User: The target is a bacterial MbtH-like protein.

Target sequence: MRQDEDDNRQYAAVKNPEEQYSIWPIDQPVPAGWTAAGCTGSKQHCLSFIKEVWTDMRPLSLRGQLGRSAGG

Starting binder: SREVRAFVRLMAEAEDPEELLIIEAPAMTMGLRAYEEVIKEATKVVEDKRWLKKLLEYDRRVVREYLKVDKKRAEEYRKKAEILEKFIKEVESQ

The two are predicted to dock like this:
């Protein structure tokens, strides 16, 4: 059963400009708009890294819009 | 395609709905047809169907928030939510 599984594939943690994170196979080009986030390894290794760094899962533009002045 | 199969395999192994949100995110940047294919195939293999409603809840929250600041992005998430609603109806009709 497990002898036929070929799931030793390596993944990289990736992120987009909205500071959303995901994983991606290292043997494929990262999708447009995504960049390496500095972690590679097994699926579970990359997921653990992401769970530590991505604490607010909303896109950054919803979090960081208030970075403007609150003038008024 | 190969990317879709990779996503579906990763989703089938997830034990936590938050992992599914993480895994699903790049499919949203691949376009609506790729996104729908990922959701369709994951629905076939992920035993716990509650993930569909968890993703929908996330997307609906994001739509409500984007409507205030970026209607184009709100519409992008709304279209993804419609895909999830479609598959939830199919699951519930079993």
């Amino acid at each position: 059963m497990r002898q036929d599984e070929d799931d030793n594939r390596q993944y990289a943690a990736v992120k987009n400009p909205e500071e959303q994170y995901s994983i991606w196979p290292i043997d494929q080009p990262v999708p447009a708009g995504w960049t390496a986030a500095g972690c590679t390894g097994s699926k579970q290794h990359c997921l653990s890294f992401i769970k530590e760094v991505w604490t607010d899962m909303r896109p950054l533009s919803l979090r960081g819009q208030l970075g403007r002045s609150a003038g008024g | 395609s190969r990317e879709v199969r990779a996503f579906v395999r990763l989703m089938a192994e997830a034990e936590d709905p938050e992992e599914l949100l993480i895994i699903e995110a790049p499919a949203m940047t691949m376009g609506l047809r790729a996104y729908e294919e990922v959701i369709k195939e994951a629905t076939k293999v992920v035993e716990d169907k509650r993930w569909l409603k968890k993703l929908l809840e996330y997307d609906r929250r994001v739509v409500r928030e984007y409507l205030k600041v970026d209607k184009k992005r709100a519409e992008e998430y709304r279209k993804k939510a419609e895909i999830l609603e479609k598959f939830i109806k199919e699951v519930e009709s079993q």

Advisor: Every structure and outcome here reflects a computed prediction of the interface, not a laboratory measurement.

User: What does A6I+E18R do to the binder?

Advisor: The starting binder has no reliable pose, so the old contacts are unknown. The pair is predicted to be highly advantageous and becomes the parent. In helix 1, I6 rests against target W24, P25 and Q28. In helix 2, R18 meets target K51 and M57 and hydrogen-bonds to the backbone of K51 and W54. Added nonpolar contact and backbone anchoring may both help.

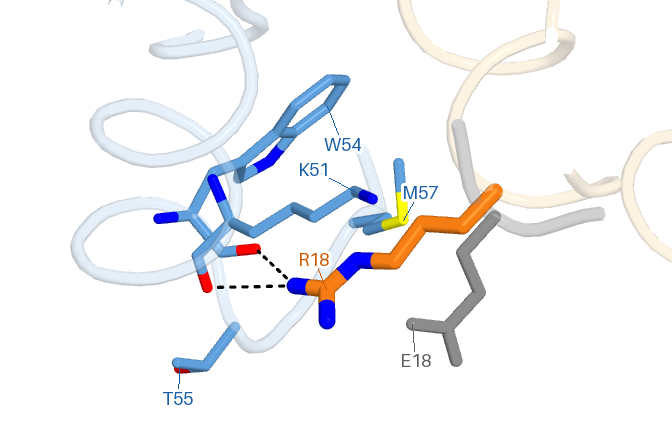
E18R beside target K51, W54 and M57, with the old side chain gray, the new one orange and target residues blue. Each close-up shows one of several predicted models, with close polar atoms joined by dashes; a bond that most other predictions lack is treated as absent in the text.

User: What about F7T+A25M?

Advisor: F7 touches target W24, and A25 target W34. Predicted affinity rises, making this the parent. T7 only grazes W24, while M25 spans target Q20, W34 and W54. Binder P26 now reaches W24 too, so either a better-filled aromatic patch or a shifted fit could be responsible.

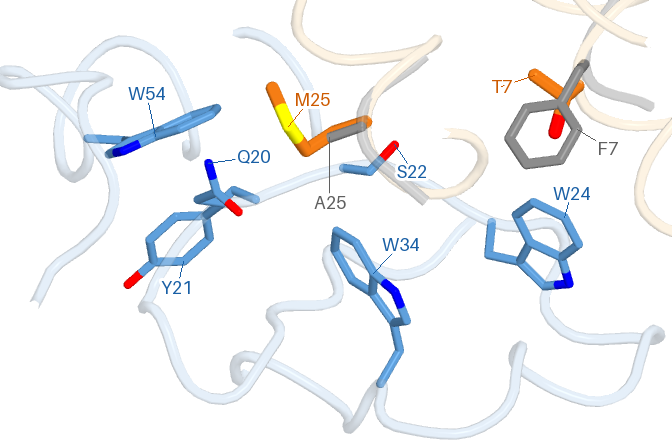
F7T+A25M near target Q20, W24, W34 and W54.

User: And E3W+E65Y?

Advisor: E3 lies against target W24 and P31, while E65, in helix 4, touches target L62 and forms a salt bridge with R58. The pair is predicted to be neutral, so the parent stays. Both aromatics keep the nonpolar contacts without finding new partners, and the lost salt bridge appears dispensable.

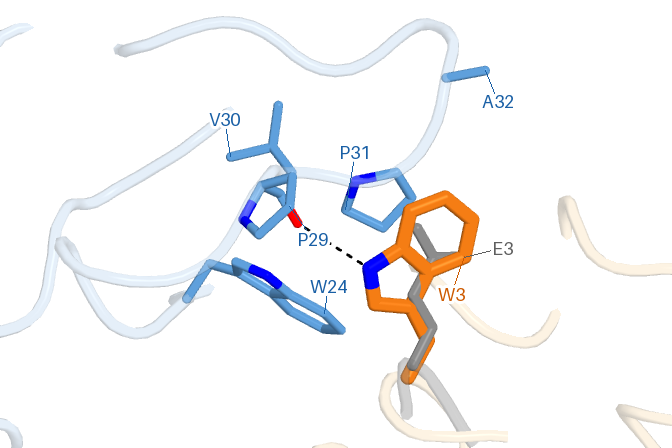
E3W beside target W24 and P31.

User: How does M25H+Y66S fare?

Advisor: M25 contacts target Q20, W34 and W54; Y66 covers target P59 and L62 and hydrogen-bonds to S61. The variant underperforms the parent in silico. H25 keeps its neighbors and adds a hydrogen bond to Q20, but S66 hardly reaches L62. Losing the tyrosine ring is a plausible cost, though histidine may contribute.

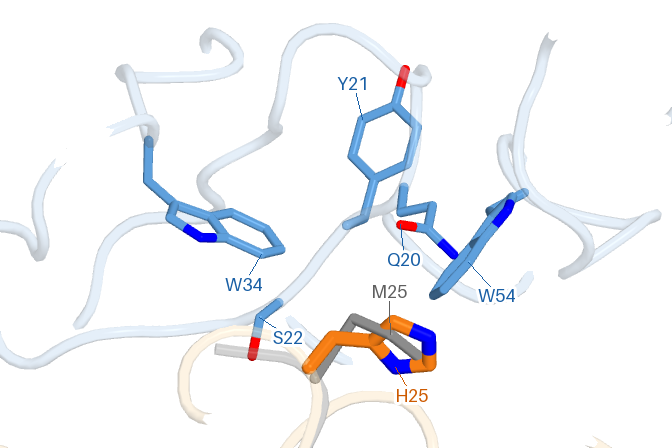
M25H among target Q20, W34 and W54.

User: What happens with L10H+R18I?

Advisor: L10 sits against target Y11 and I23, while R18 only brushes target K51 in this parent. Predicted affinity falls. H10 trades I23 for target P25, and I18 leans on K51. A polar ring may suit the nonpolar patch less than leucine does, but the two effects are not separated.

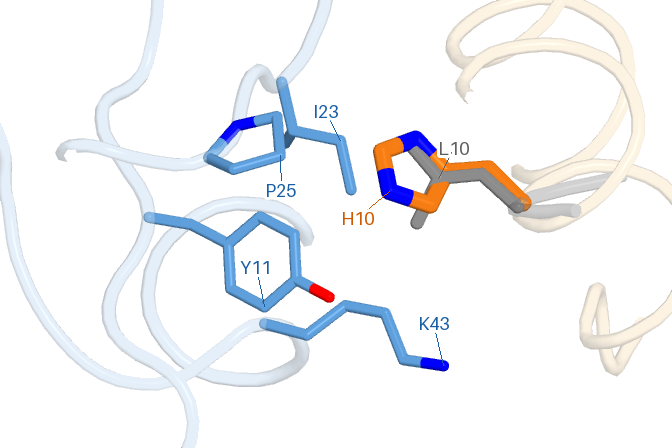
L10H near target Y11, I23 and P25.

User: And R61E+V62I?

Advisor: R61 lies against the like-charged target R58, and V62 touches target P59. The pair is predicted to be tolerated, leaving the parent in place. E61 has no lasting contact, while I62 reaches target R58, P59 and L62. Removing the repulsion and widening the contact apparently bring no net benefit.

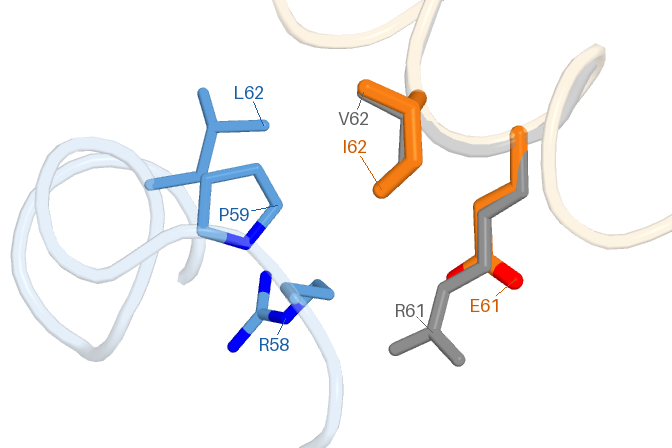
R61E+V62I beside target R58, P59 and L62.

User: What does R18Y+M25N do?

Advisor: R18 grazes target K51, and M25 spans target Q20, W34 and W54. This round is predicted to be deleterious. Y18 finds no stable partner. N25 hydrogen-bonds to the backbone of target Y21 but keeps only W34 of its former neighbors. Binder E19 also loses its salt bridge to K51, and binder I22 its contact with W54, suggesting a looser helix 2.

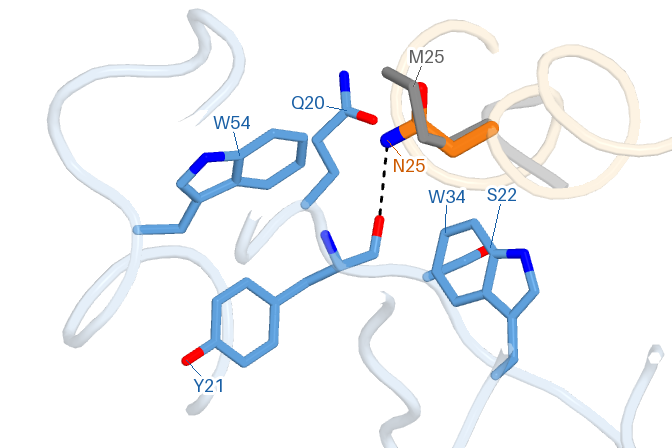
M25N near target Y21, W34 and W54.

User: How about P17V+M25S?

Advisor: P17 has no consistent target contact, while M25 meets target Q20, W34 and W54. Predicted affinity is about unchanged, and the parent stays. V17 remains uninvolved, and S25 exchanges methionine's contacts for a hydrogen bond to the backbone of target Y21. That bond may compensate, so a large side chain seems optional here.

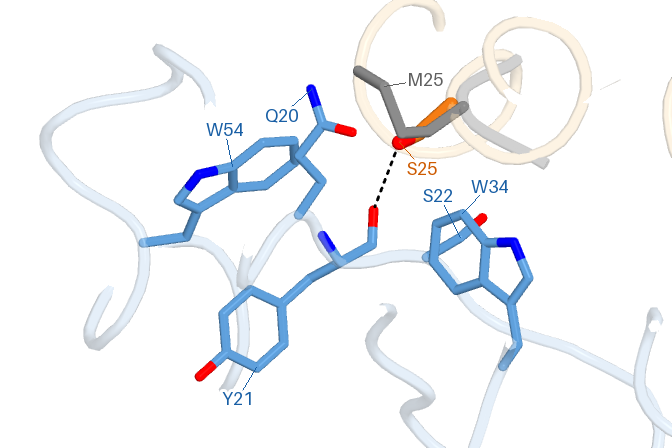
M25S beside target Y21 and W34.

User: And M25Y+V62I?

Advisor: M25 touches target Q20, W34 and W54, and V62 target P59. Predicted affinity falls sharply. Y25 keeps the same neighbors and I62 adds target R58 and L62, but binder Y58 loses its hydrogen bond to Q20. Since V62I is tolerated alongside R61E, the likelier cause is a bulky, rigid ring crowding position 25.

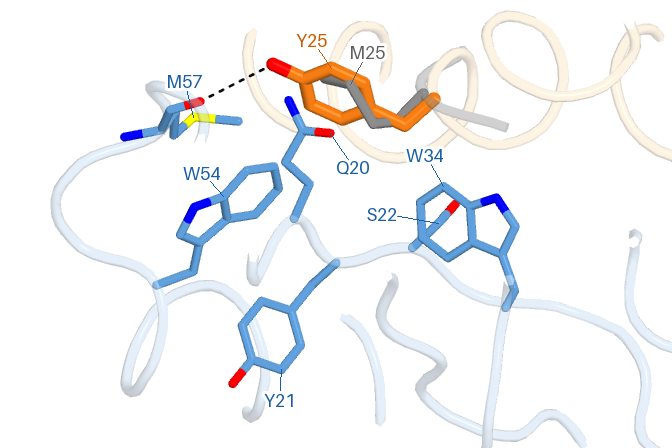
M25Y among target Q20, W34 and W54.

User: What comes of V69I+R73N?

Advisor: V69 skims target L62, while the loop residue R73 forms a salt bridge with target E18 and a hydrogen bond with S61. The variant far outperforms the parent in silico and replaces it. I69 settles against L62, and N73 has no steady partner. Binder R18 and E19 regain close contact with target K51, while binder R61 and E65 leave target R58. Better nonpolar fit or a resettled helix 4 may outweigh the lost polar bonds, though neither mutation is tested alone.

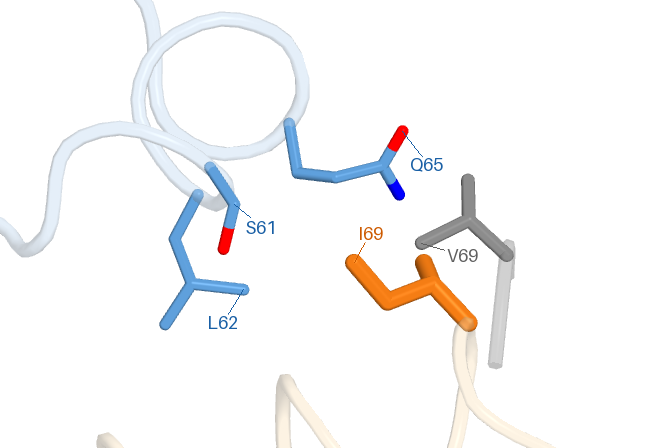
V69I near target S61, L62 and Q65, with the old binder laid onto the new pose.

User: What about E3Y+L21I?

Advisor: E3 touches target W24 and P31, and L21 target M57. The pair is predicted to be severely damaging. Those contacts persist, and Y3 adds a hydrogen bond to the backbone of target P29, so the local contacts do not explain the drop. The earlier tolerance of tryptophan at position 3 tentatively points to isoleucine, whose branching may fit helix 2 poorly.

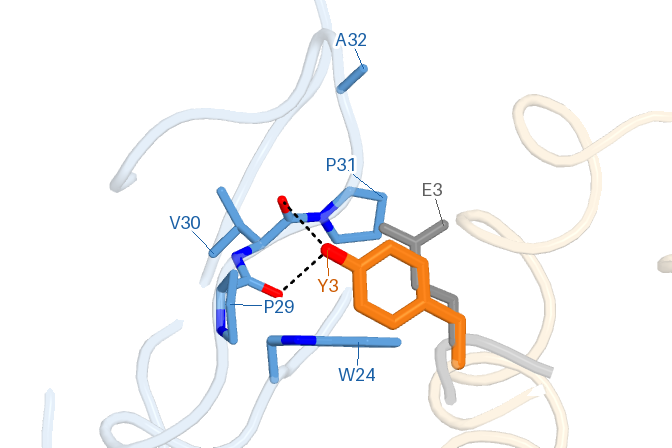
E3Y beside target W24, P29 and P31.

User: And R18E+I22L?

Advisor: R18 now contacts target K51 and M57 and hydrogen-bonds to the W54 backbone. I22 nestles among target S22, L47, I50 and W54. Predicted affinity falls steeply. Binder E18 disengages, and L22 keeps its backbone hydrogen bond to S22 but otherwise meets only I50 and W54. Salt bridges from binder E13 and D16 to target K43 and K51 also vanish. Negative charge beside the binder's acidic residues and an altered shape at 22 could both hurt.

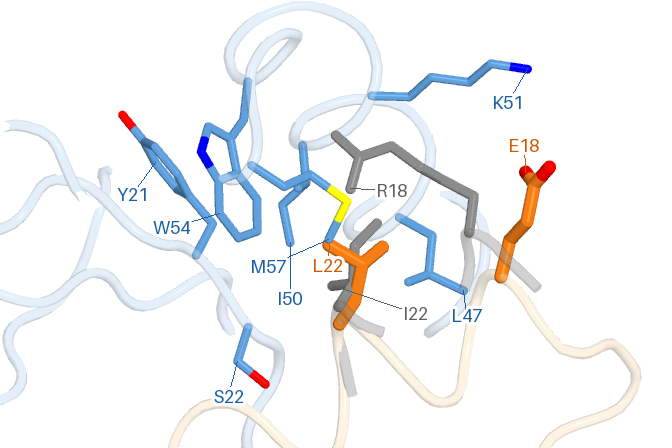
R18E+I22L near target S22, L47, I50, K51 and W54.

User: How does R9N+R18W do?

Advisor: Binder R9 sits near the target's own R9, and R18 engages target K51, W54 and M57. The variant underperforms in silico. N9 makes no lasting contact, while W18 spreads over target L47, I50, K51 and M57. That broader contact may not repay the lost backbone hydrogen bond and the original salt bridges of binder E13 and D16.

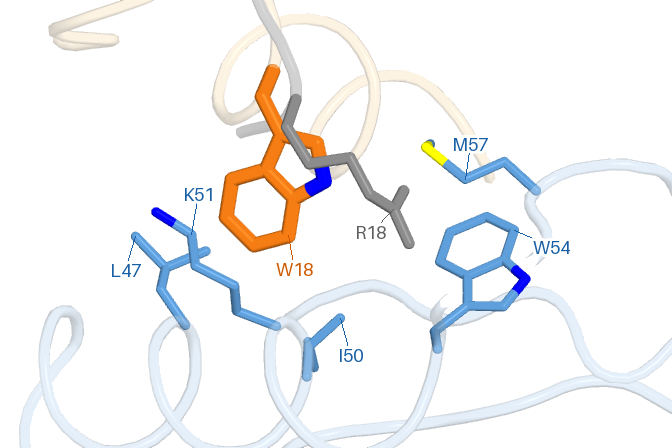
R18W beside target L47, I50, K51 and M57.

User: What about R61M+E65Y?

Advisor: R61 just brushes target L66, while E65 lies along target L62 and L66. This round is predicted to be strongly deleterious. M61 contacts target R58, and Y65 keeps only L62. E65Y is tolerated with E3W in the earlier parent, where E65 does not rest on L66, so losing that contact may matter now, or methionine may be the problem.

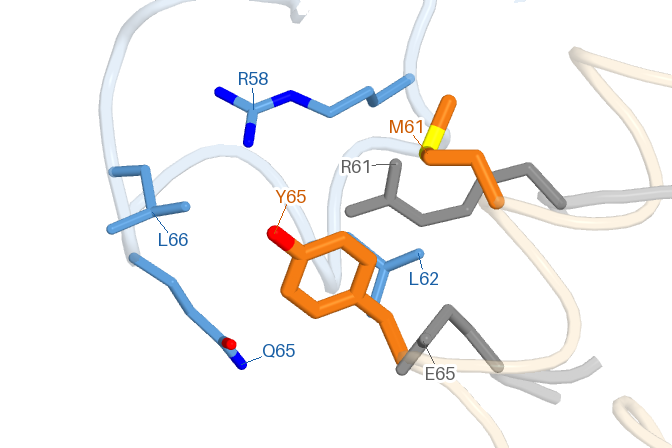
R61M+E65Y near target R58, L62 and L66.

User: And E19D+E65T?

Advisor: E19 lies against target L47 and K51, forming a salt bridge with the latter, and E65 touches target L62 and L66. Predicted affinity falls. D19 keeps the bridge and L47 but no longer lies along K51, and T65 loses L66. Both side chains may simply be too short.

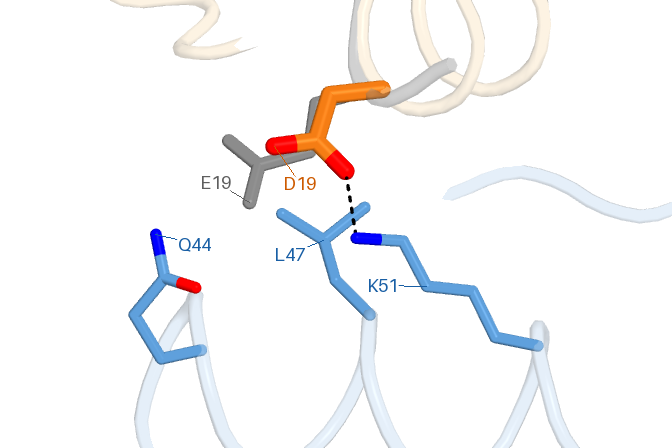
E19D beside target L47 and K51.

User: What does E3L+L21E do?

Advisor: E3 meets target W24 and P31, and L21 target M57. The variant underperforms by a wide margin in silico. L3 retains only W24, and E21 scarcely reaches M57. Placing a charge against methionine probably costs nonpolar contact, though losing P31 may contribute.

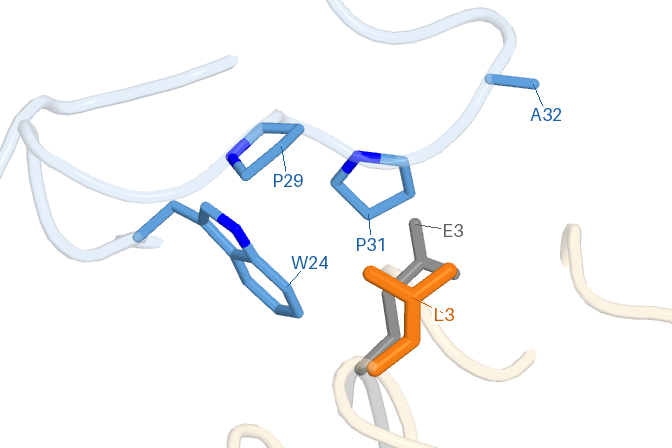
E3L near target W24 and P31.

User: How about E15D+E65Q?

Advisor: E15, in a loop, grazes target Q44, and E65 contacts target L62 and L66. The pair is predicted to be damaging. D15 has no steady partner, and binder Q65 only skims target L62 and Q65. Since E15 makes so little contact, the reduced coverage of the leucines is the likelier cause.

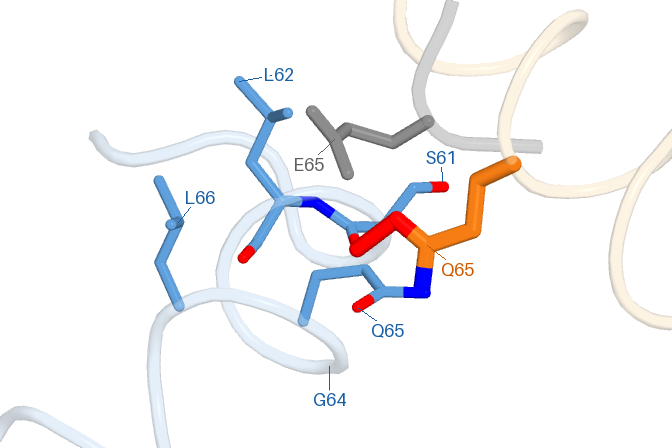
E65Q beside target L62, Q65 and L66.

User: And E15T+I22L?

Advisor: E15 brushes target Q44, while I22 sits among target S22, L47, I50 and W54. Predicted affinity falls greatly. T15 disengages, and L22 keeps its backbone hydrogen bond but trades W54 for target I23. As in the other I22L round, binder L10 loses target I23 and the salt bridges of binder E13 and D16 break. This suggests that leucine's shape disturbs the wider fit, although I22L never appears alone.

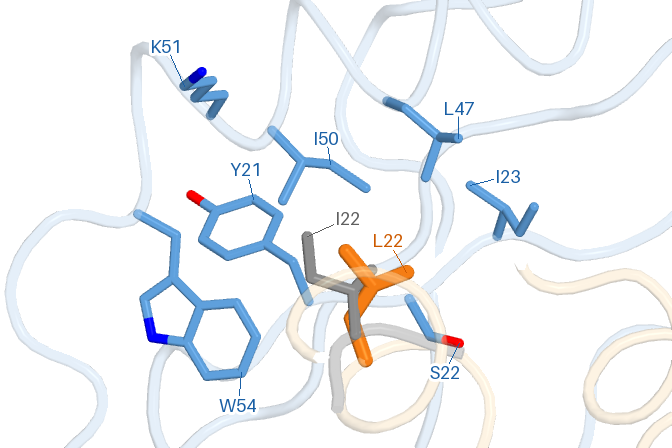
I22L among target S22, I23, L47, I50 and W54.

User: Which design ranks best overall?

Advisor: The best carries A6I+F7T+E18R+A25M+V69I+R73N. It far outperforms the start in silico and has a confidently predicted interface.

Final binder: SREVRITVRLMAEAEDPRELLIIEMPAMTMGLRAYEEVIKEATKVVEDKRWLKKLLEYDRRVVREYLKIDKKNAEEYRKKAEILEKFIKEVESQ

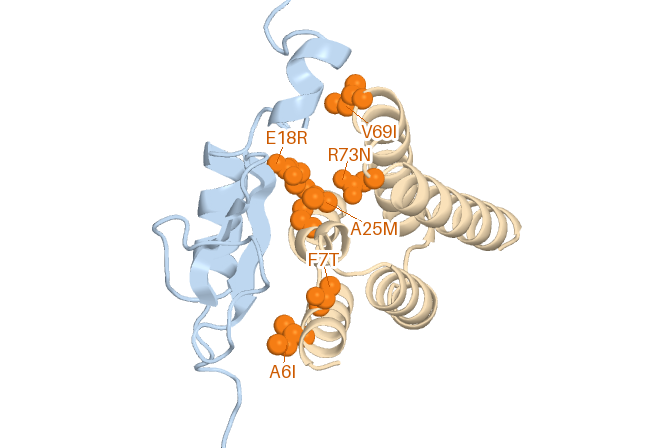
The final complex, with the target pale blue, the binder pale orange and side chains that differ from the start as orange spheres.

User: What does this target want from a binder?

Advisor: The predictions favor well-fitted nonpolar contacts edged by polar bonds, though paired mutations make each single-position preference an inference. On binder helix 1, they favor I6 against target W24 and P25, and L10 against target Y11 and I23.

On helix 2, they favor isoleucine at 22 against target L47, I50 and W54, leucine at 21 against target M57, and arginine at 18 reaching the target backbone. Position 25 suits flexible methionine beside target W34 and W54, with serine tolerated. Acidic binder E13, D16 and E19 pair with target K43 and K51.

On helix 4, the preferred design covers target L62 with E65, Y66 and I69, and E65 also reaches target L66. Binder Y58 hydrogen-bonds to target Q20, and Y66 to target E18 and S61.

The predictions disfavor variants with histidine at binder position 10, leucine at 22, tyrosine at 25, serine at 66, replacements for R18 or L21, or a residue at 65 that gives up target L66. An extra hydrogen bond or a broader contact does not by itself raise predicted affinity.